The target is a nucleotidyltransferase domain-containing protein from Bacillota.

Target sequence: MISDSEMEKYIEGWRRRADQARRRMEEQAREAFAAAKRLAGMLAAEPGVRRVWLYGSLAGYFKGYRRFEEDSDIDLAVEGLPPKDYFPVLARLNRELERNVDLIDLDACPAALKEAVQERGILLYERPELAADPCQRTAGPG

Starting nanobody, numbered sequentially along the chain: QVQLVESGGGLVQAGGSLRLSCAASGSIFRFSARGWYRQAPGKQRELVAAISGNGITDYADSVKGRFTLSRDNAKNTVYLQMNSLKPEDTAVYYCNVLNYRGYWGQGTQVTVSS

Predicted starting complex, target first:
């Protein structure tokens, strides 16, 4: 029979290993979020872009309703990107990182998808004129 | 992981038609942009057609007017309709999430005889 003291040591070992794994995952999630912000800056530089959102598993992780998985895609959604620029921009975003990047055009997606992204996503960029004029704002966290 | 399965290839005479299918499952987002690529022996894999989540398409000049890419997001499937096939279209055809660097499937062989 193992003693209570021996049991405590085993439990401490398991907790330590779990804490290390949790910390590594948190670091990877923060790195992925920083990368998403860089990509949002690239999108913000495109003419016409009004808003950029992070959605999917990474957004869900930071909002508390998803677990983060190592090597999760970076899922972005954009408002205001001209259709002719979609494929060239997506290619540039994917060349920027070693991580896969998805991009959704919110101006031309089903309303239910747009609403889900706006409700459950994280706003990464909003054009300054829109942020300064409350009458032009969309419903959202901000 | 990513699971993309190509089908619909075969042997066809020049001028003929084939319809390729790419079914996605697992974690692949239904509205992700998709691409069809092809690789002939001794050549680099090239993008021949791309489709966005909402149906915007783009085609390589060599296939414009002959190939049509479409999607059924409910089935998470994209289709490549290939008409007026030429011997130069002979290749293994692959589908993937556009610009994905991960695993590639086995592809589907398209052979166009003169």
């Amino acid at each position: 029979m193992i003693s209570d003291s021996e049991m405590e040591k085993y439990i401490e070992g398991w907790r330590r290993r779990a804490d290390q794994a949790r910390r590594r995952m948190e670091e990877q999630a923060r790195e992925a979020f920083a990368a998403a912000k860089r990509l949002a800056g690239m999108l913000a530089a495109e003419p016409g872009v009004r808003r950029v959102w992070l959605y999917g598993s990474l957004a869900g992780y930071f909002k508390g309703y998803r677990r983060f998985e190592e090597d999760s895609d970076i899922d972005l959604a954009v408002e205001g990107l001209p259709p002719k620029d979609y494929f060239p921009v997506l290619a540039r975003l994917n060349r920027e990182l070693e991580r896969n990047v998805d991009l959704i055009d919110l101006d031309a997606c089903p309303a239910a998808l747009k609403e889900a992204v706006q409700e459950r996503g994280i706003l990464l960029y909003e054009r300054p004129e829109l942020a300064a004029d409350p009458c032009q704002r969309t419903a959202g966290p901000g | 992981q990513v699971q993309l399965v190509e089908s619909g290839g075969g042997l066809v005479q020049a001028g003929g038609s084939l319809r390729l299918s790419c079914a996605a499952s697992g974690s692949i987002f239904r509205f992700s942009a998709r691409g069809w690529y092809r690789q002939a022996p001794g050549k680099q894999r090239e993008l021949v057609a791309a489709i966005s989540g909402n149906g915007i398409t783009d085609y390589a000049d060599s296939v414009k007017g002959r190939f049509t890419l479409s999607r059924d997001n409910a089935k998470n499937t994209v289709y490549l309709q290939m008409n007026s096939l030429k011997p130069e279209d002979t290749a293994v055809y692959y589908c993937n999430v556009l610009n994905y660097r991960g695993y590639w499937g086995q592809g589907t062989q398209v052979t166009v005889s003169s």

All structures and binding outcomes here are computational estimates, and none has been measured.

## Trial 1: positions 31 and 32

Scoring of p.Phe31Ile/p.Ser32Ile places its predicted binding below that of the starting design, which remains the current lead. In CDR1, binder Phe31 lies against target Pro110 and Leu113, while Ser32 grazes target Asp102. The variant cannot be placed reliably, so its contacts offer no explanation.

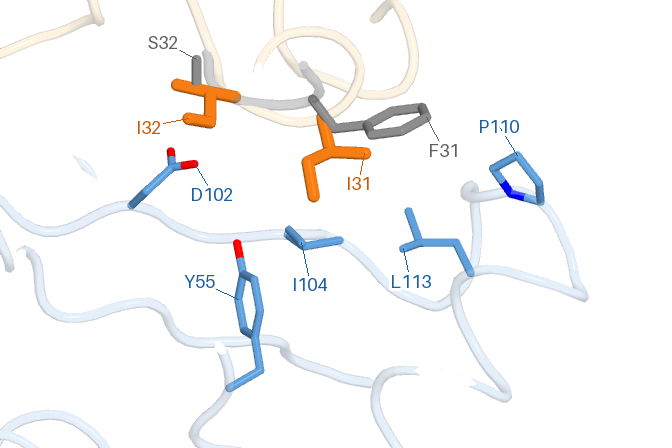
The p.Phe31Ile/p.Ser32Ile swaps near target Asp102, Pro110 and Leu113, with old side chains gray, new ones orange and target residues blue. Throughout, dashed lines are the polar contacts of just the one model drawn; only those that persist from model to model count as bonds in the text.

## Trial 2: positions 58 and 100

With p.Asp58Lys/p.Tyr100Arg, the binder is predicted to grip the target better and becomes the current lead. Its partners are unchanged: position 58 in CDR2 meets target Phe87, and position 100 in CDR3 meets target Asn100. Added positive charge may suit the target's acidic residues, though neither swap is tested alone.

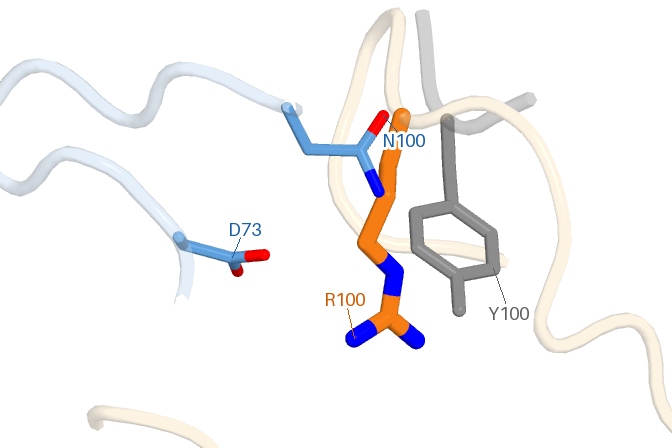
The p.Tyr100Arg swap beside target Asp73 and Asn100.

## Trial 3: positions 58 and 101

Edited by p.Lys58Glu/p.Arg101Pro, the current lead is expected to bind far less strongly. Binder Lys58 rests on target Phe87, and Arg101 hydrogen-bonds to the target backbone at Asn94, Leu97 and Glu98. No dependable binding arrangement emerges for the variant. Proline cannot supply those bonds, and the charge reversal may also hurt.

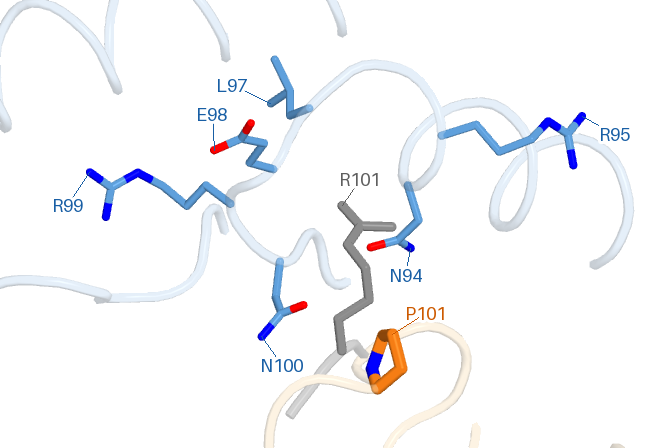
The p.Arg101Pro swap, overlaid on the earlier pose, near target Asn94, Leu97 and Glu98.

## Trial 4: positions 98 and 101

Predicted binding for p.Leu98Asn/p.Arg101Glu falls below the current lead. Binder residue 98 leaves target Phe87 for Asp102, and Glu101 finds no lasting partner. The binder shifts, and its Arg100 now bonds to the backbone of target Glu98. This apparently cannot make up for a lost hydrophobic contact and Arg101's hydrogen bonds.

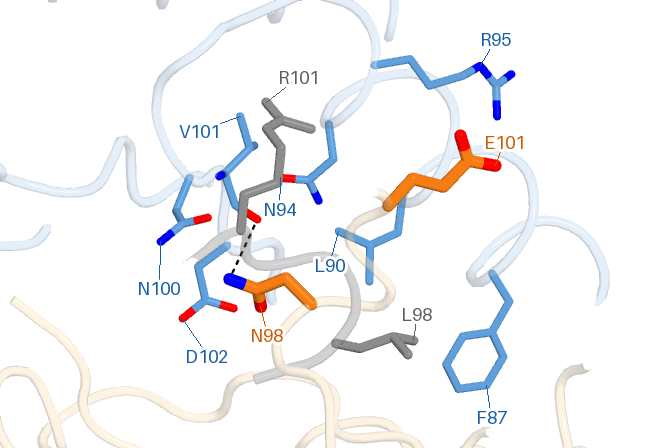
The p.Leu98Asn/p.Arg101Glu swaps with target Phe87, Asn94 and Asp102.

## Trial 5: positions 31 and 52

With p.Phe31Tyr/p.Ser52Ala, the modelled grip improves, and both swaps enter the current lead. Binder Tyr31 keeps target Pro110 and Leu113 and adds Cys109. Ala52 touches target Phe87 as well as Tyr86, although binder Asn54 stops packing against target Ala108. Closer nonpolar packing at either edited position could explain the gain.

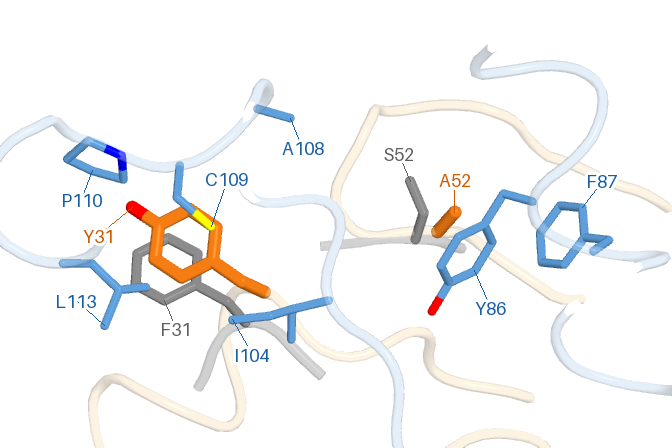
The p.Phe31Tyr/p.Ser52Ala swaps among target Tyr86, Phe87, Cys109, Pro110 and Leu113.

## Trial 6: positions 51 and 54

If edited by p.Ile51Phe/p.Asn54Leu, the current lead is predicted to bind less strongly. Binder position 51 only brushes target Phe87 either way. Leu54 trades a hydrogen bond to target Asp105 for packing against Ala108 and Cys109 and a backbone bond with Ala108. Elsewhere, binder Ile56 changes partners and Arg100 loses target Asn100. The bulkier Phe51 may disturb CDR2, but the swaps cannot be separated.

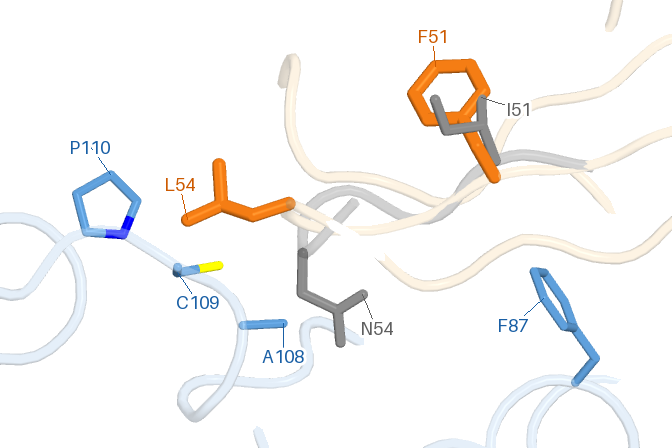
The p.Ile51Phe/p.Asn54Leu swaps near target Phe87, Ala108 and Cys109, with the old binder overlaid on the new pose.

## Trial 7: positions 99 and 100

Scoring puts p.Asn99Arg/p.Arg100Tyr behind the current lead in predicted binding. Binder residue 99 leaves target Asn94 and forms a salt bridge with Asp73, while Tyr100 meets target Asn94 and Glu98. Binder Arg101 gains a salt bridge to target Asp71 but loses its bonds to the Asn94 and Leu97 backbone. Those bonds may matter more than the new charge pairs.

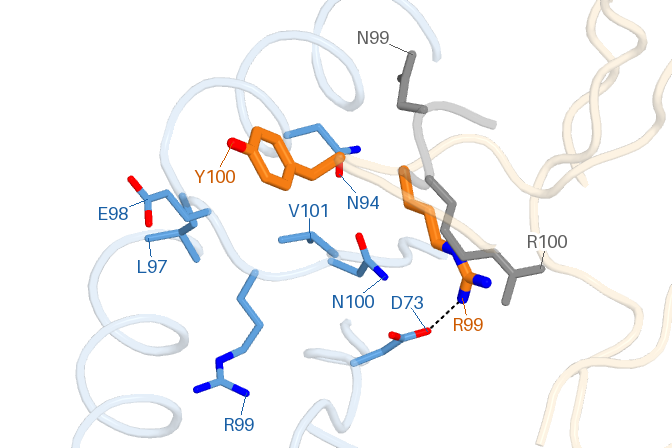
The p.Asn99Arg/p.Arg100Tyr swaps near target Asp73, Asn94 and Glu98, with the old binder overlaid on the new pose.

## Trial 8: positions 32 and 98

With p.Ser32Gly/p.Leu98Asn, the computed grip is far worse than the current lead's. Binder Gly32 lacks the hydroxyl of serine, and the hydrogen bond to target Asp102 disappears. Binder Asn98 keeps target Leu90 but loses Phe87, and Asn99 parts from target Asn94. A looser CDR1 and a polar amide facing a hydrophobic surface are both plausible causes.

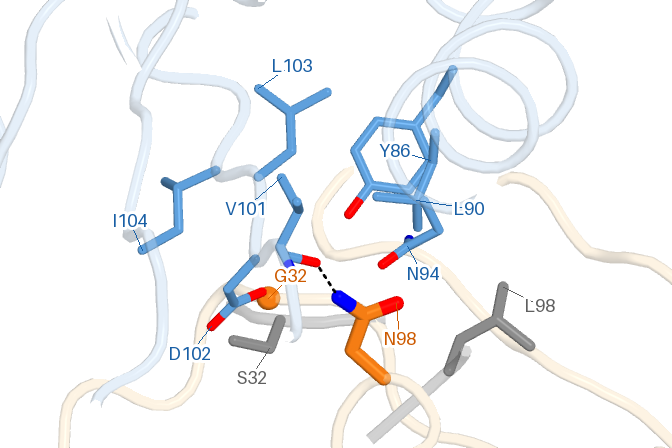
The p.Ser32Gly/p.Leu98Asn swaps with target Tyr86, Leu90 and Asp102.

## Trial 9: positions 33 and 101

Given p.Ala33Leu/p.Arg101His, the current lead is expected to bind much more weakly. The variant's position on the target is uncertain, so only the old contacts give clues. Leucine may crowd target Tyr86, where binder Ala33 sits, and histidine may be too short to reproduce Arg101's bonds to the target backbone.

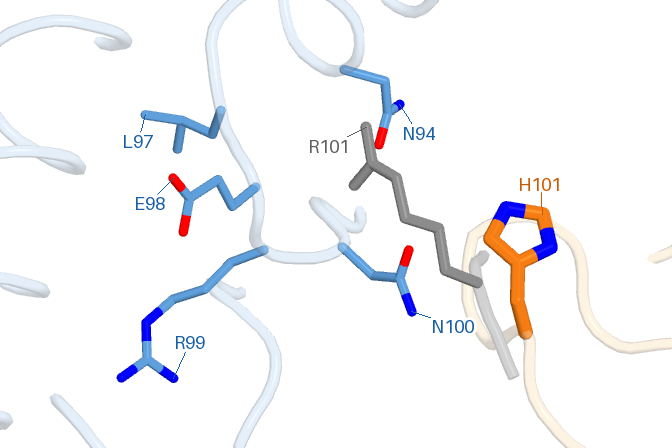
The p.Arg101His swap beside target Asn94, Leu97 and Glu98.

## Trial 10: positions 32 and 100

The prediction for p.Ser32Arg/p.Arg100Tyr places it below the current lead. Binder Arg32 replaces a hydrogen bond to target Asp102 with salt bridges to Asp73 and Asp102, and Tyr100 keeps target Asn100. These contacts do not explain the drop, though trial 7 also fares worse with tyrosine at binder position 100.

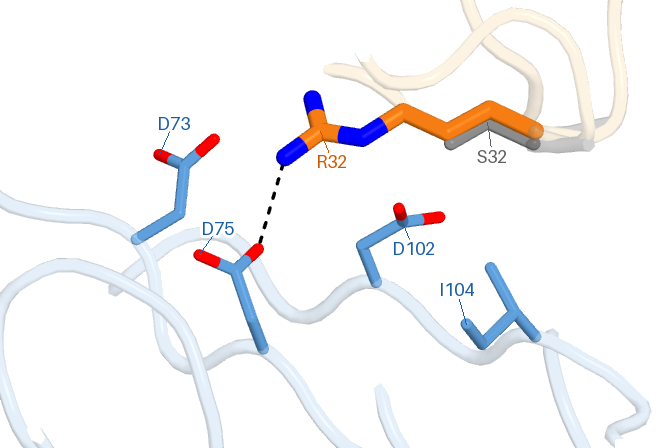
The p.Ser32Arg swap near target Asp73, Asp75 and Asp102.

## Trial 11: positions 31 and 58

With p.Tyr31Phe/p.Lys58Tyr, the binder is predicted to grip far worse than the current lead. Its Phe31 retains target Cys109, Pro110 and Leu113, its Tyr58 retains target Phe87, and its Arg100 gains a salt bridge to target Asp73. The contacts leave the loss unexplained; the missing hydroxyl at 31 or charge at 58 may contribute.

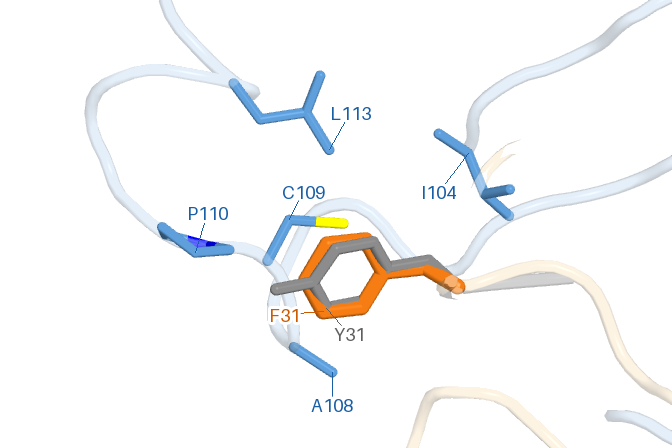
The p.Tyr31Phe swap beside target Cys109, Pro110 and Leu113.

## Trial 12: positions 52 and 101

Edited by p.Ala52Ser/p.Arg101Val, the current lead is expected to bind less strongly. Binder Ser52 keeps target Tyr86 but loses Phe87. Val101 retains only the bond from its own backbone to target Asn100. Losing arginine's reach to target Asn94, Leu97 and Glu98 seems the likelier cost, since valine's side chain cannot hydrogen-bond.

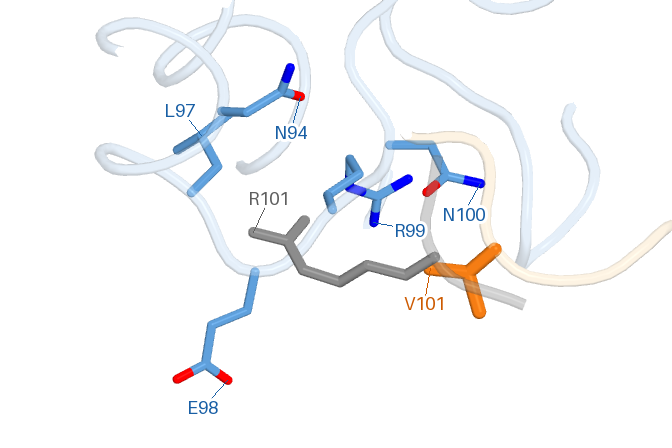
The p.Arg101Val swap with target Asn94, Leu97, Glu98 and Asn100.

## Trial 13: positions 52 and 58

Scoring of p.Ala52Thr/p.Lys58Glu puts its predicted binding beneath the current lead. Binder Thr52 still meets target Tyr86 and Phe87, and Glu58 still meets that same Phe87, but binder Ile56 loses it. Threonine's branch may nudge the loop, or a negative charge at 58 may be unwelcome, consistent with trials 2 and 3.

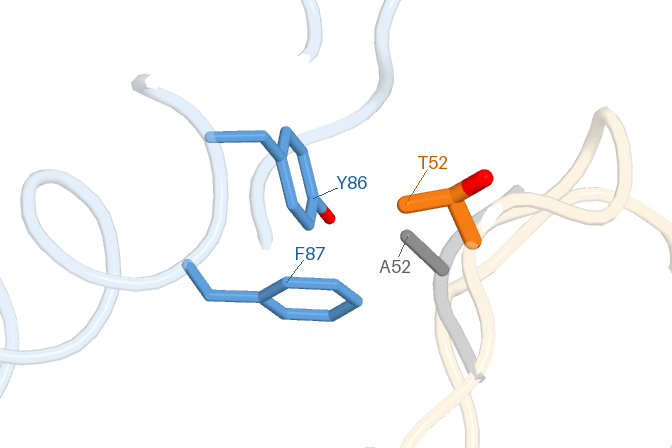
The p.Ala52Thr swap beside target Tyr86 and Phe87.

## Trial 14: positions 31 and 51

With p.Tyr31Ile/p.Ile51Val, the modelled grip is far weaker than the current lead's. Binder Ile31 keeps target Leu113 and gains Ile104, but gives up Cys109 and Pro110. Binder position 51 remains marginal to the interface. Together with trial 1, this suggests that a broad ring at 31 covers the patch better than a branched chain.

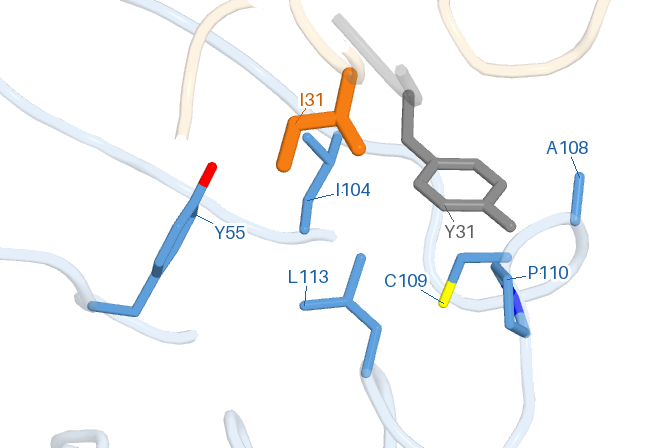
The p.Tyr31Ile swap among target Ile104, Cys109, Pro110 and Leu113.

## Trial 15: positions 28 and 100

If edited by p.Ile28Tyr/p.Arg100Val, the current lead is predicted to bind far less strongly. Binder position 28, previously without a stable partner, now reaches target Tyr55. However, Val100 scarcely reaches target Asn100, and binder Asn99 loses target Asn94. A weakened CDR3 contact probably outweighs the addition in CDR1.

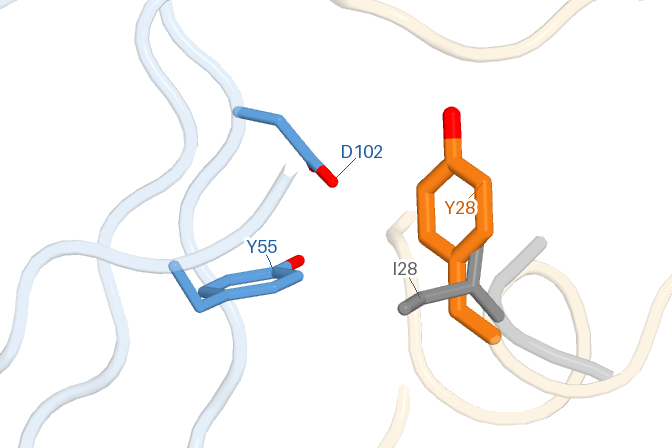
The p.Ile28Tyr swap near target Tyr55 and Asp102.

## Trial 16: positions 52 and 54

Scoring of p.Ala52Ser/p.Asn54Met places its predicted binding above the current lead, and both swaps are kept. Binder Met54 exchanges the hydrogen bond to target Asp105 for packing across Ile104, Ala108, Cys109 and Pro110. Ser52 loses target Phe87, while binder Ile56 gains target Tyr86. Binder Tyr31, Ser32 and Leu98 give up their links to target Cys109, Asp102 and Leu90, respectively. Because p.Ala52Ser also appears in the weaker trial 12, methionine is the likelier source of the gain. Its flexible chain may fit this patch better than leucine does in trial 6, though neither is tested alone.

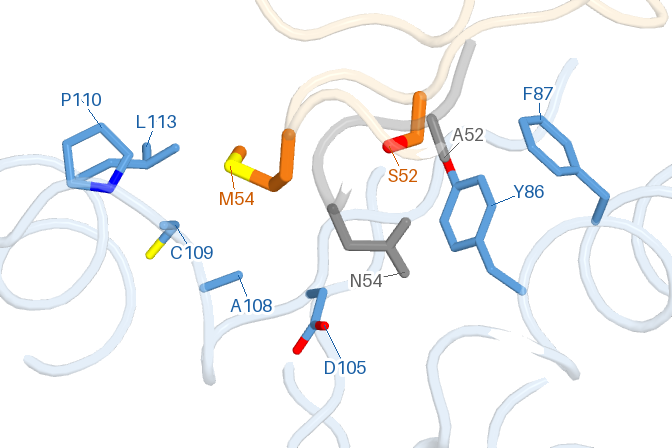
The p.Ala52Ser/p.Asn54Met swaps with target Tyr86, Asp105, Ala108, Cys109 and Pro110.

## The resulting design

The best design comes from trial 16 and carries p.Phe31Tyr/p.Asn54Met/p.Asp58Lys/p.Tyr100Arg. Its predicted binding is far better than the starting design's, and its interface is modelled with confidence.

Final sequence: QVQLVESGGGLVQAGGSLRLSCAASGSIFRYSARGWYRQAPGKQRELVAAISGMGITKYADSVKGRFTLSRDNAKNTVYLQMNSLKPEDTAVYYCNVLNRRGYWGQGTQVTVSS

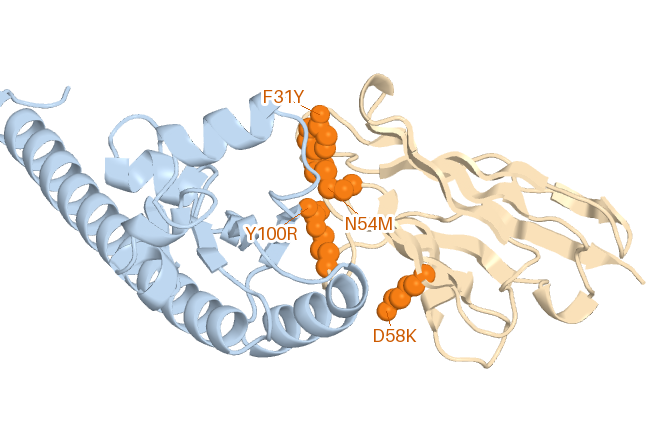
The final complex, with the target pale blue, the binder pale orange and side chains that differ from the start as orange spheres.

## What this target wants

Every trial pairs two swaps, so preferences at single positions are inferred. The predictions favor covering the target patch from Ile104 to Leu113 with a ring at binder position 31, preferably tyrosine, and a flexible hydrophobic methionine at 54. Around target Tyr86 and Phe87, they favor serine or alanine at binder position 52, hydrophobic Ile56 and Leu98, and lysine at 58. In CDR3, they favor Arg100 beside target Asn100, and Arg101 bonding to the backbone of target Leu97 and Glu98.

On the binder, the predictions argue against replacing either arginine, and against isoleucine at 31, an acid at 58 or asparagine at 98. New salt bridges do not by themselves signal stronger predicted binding.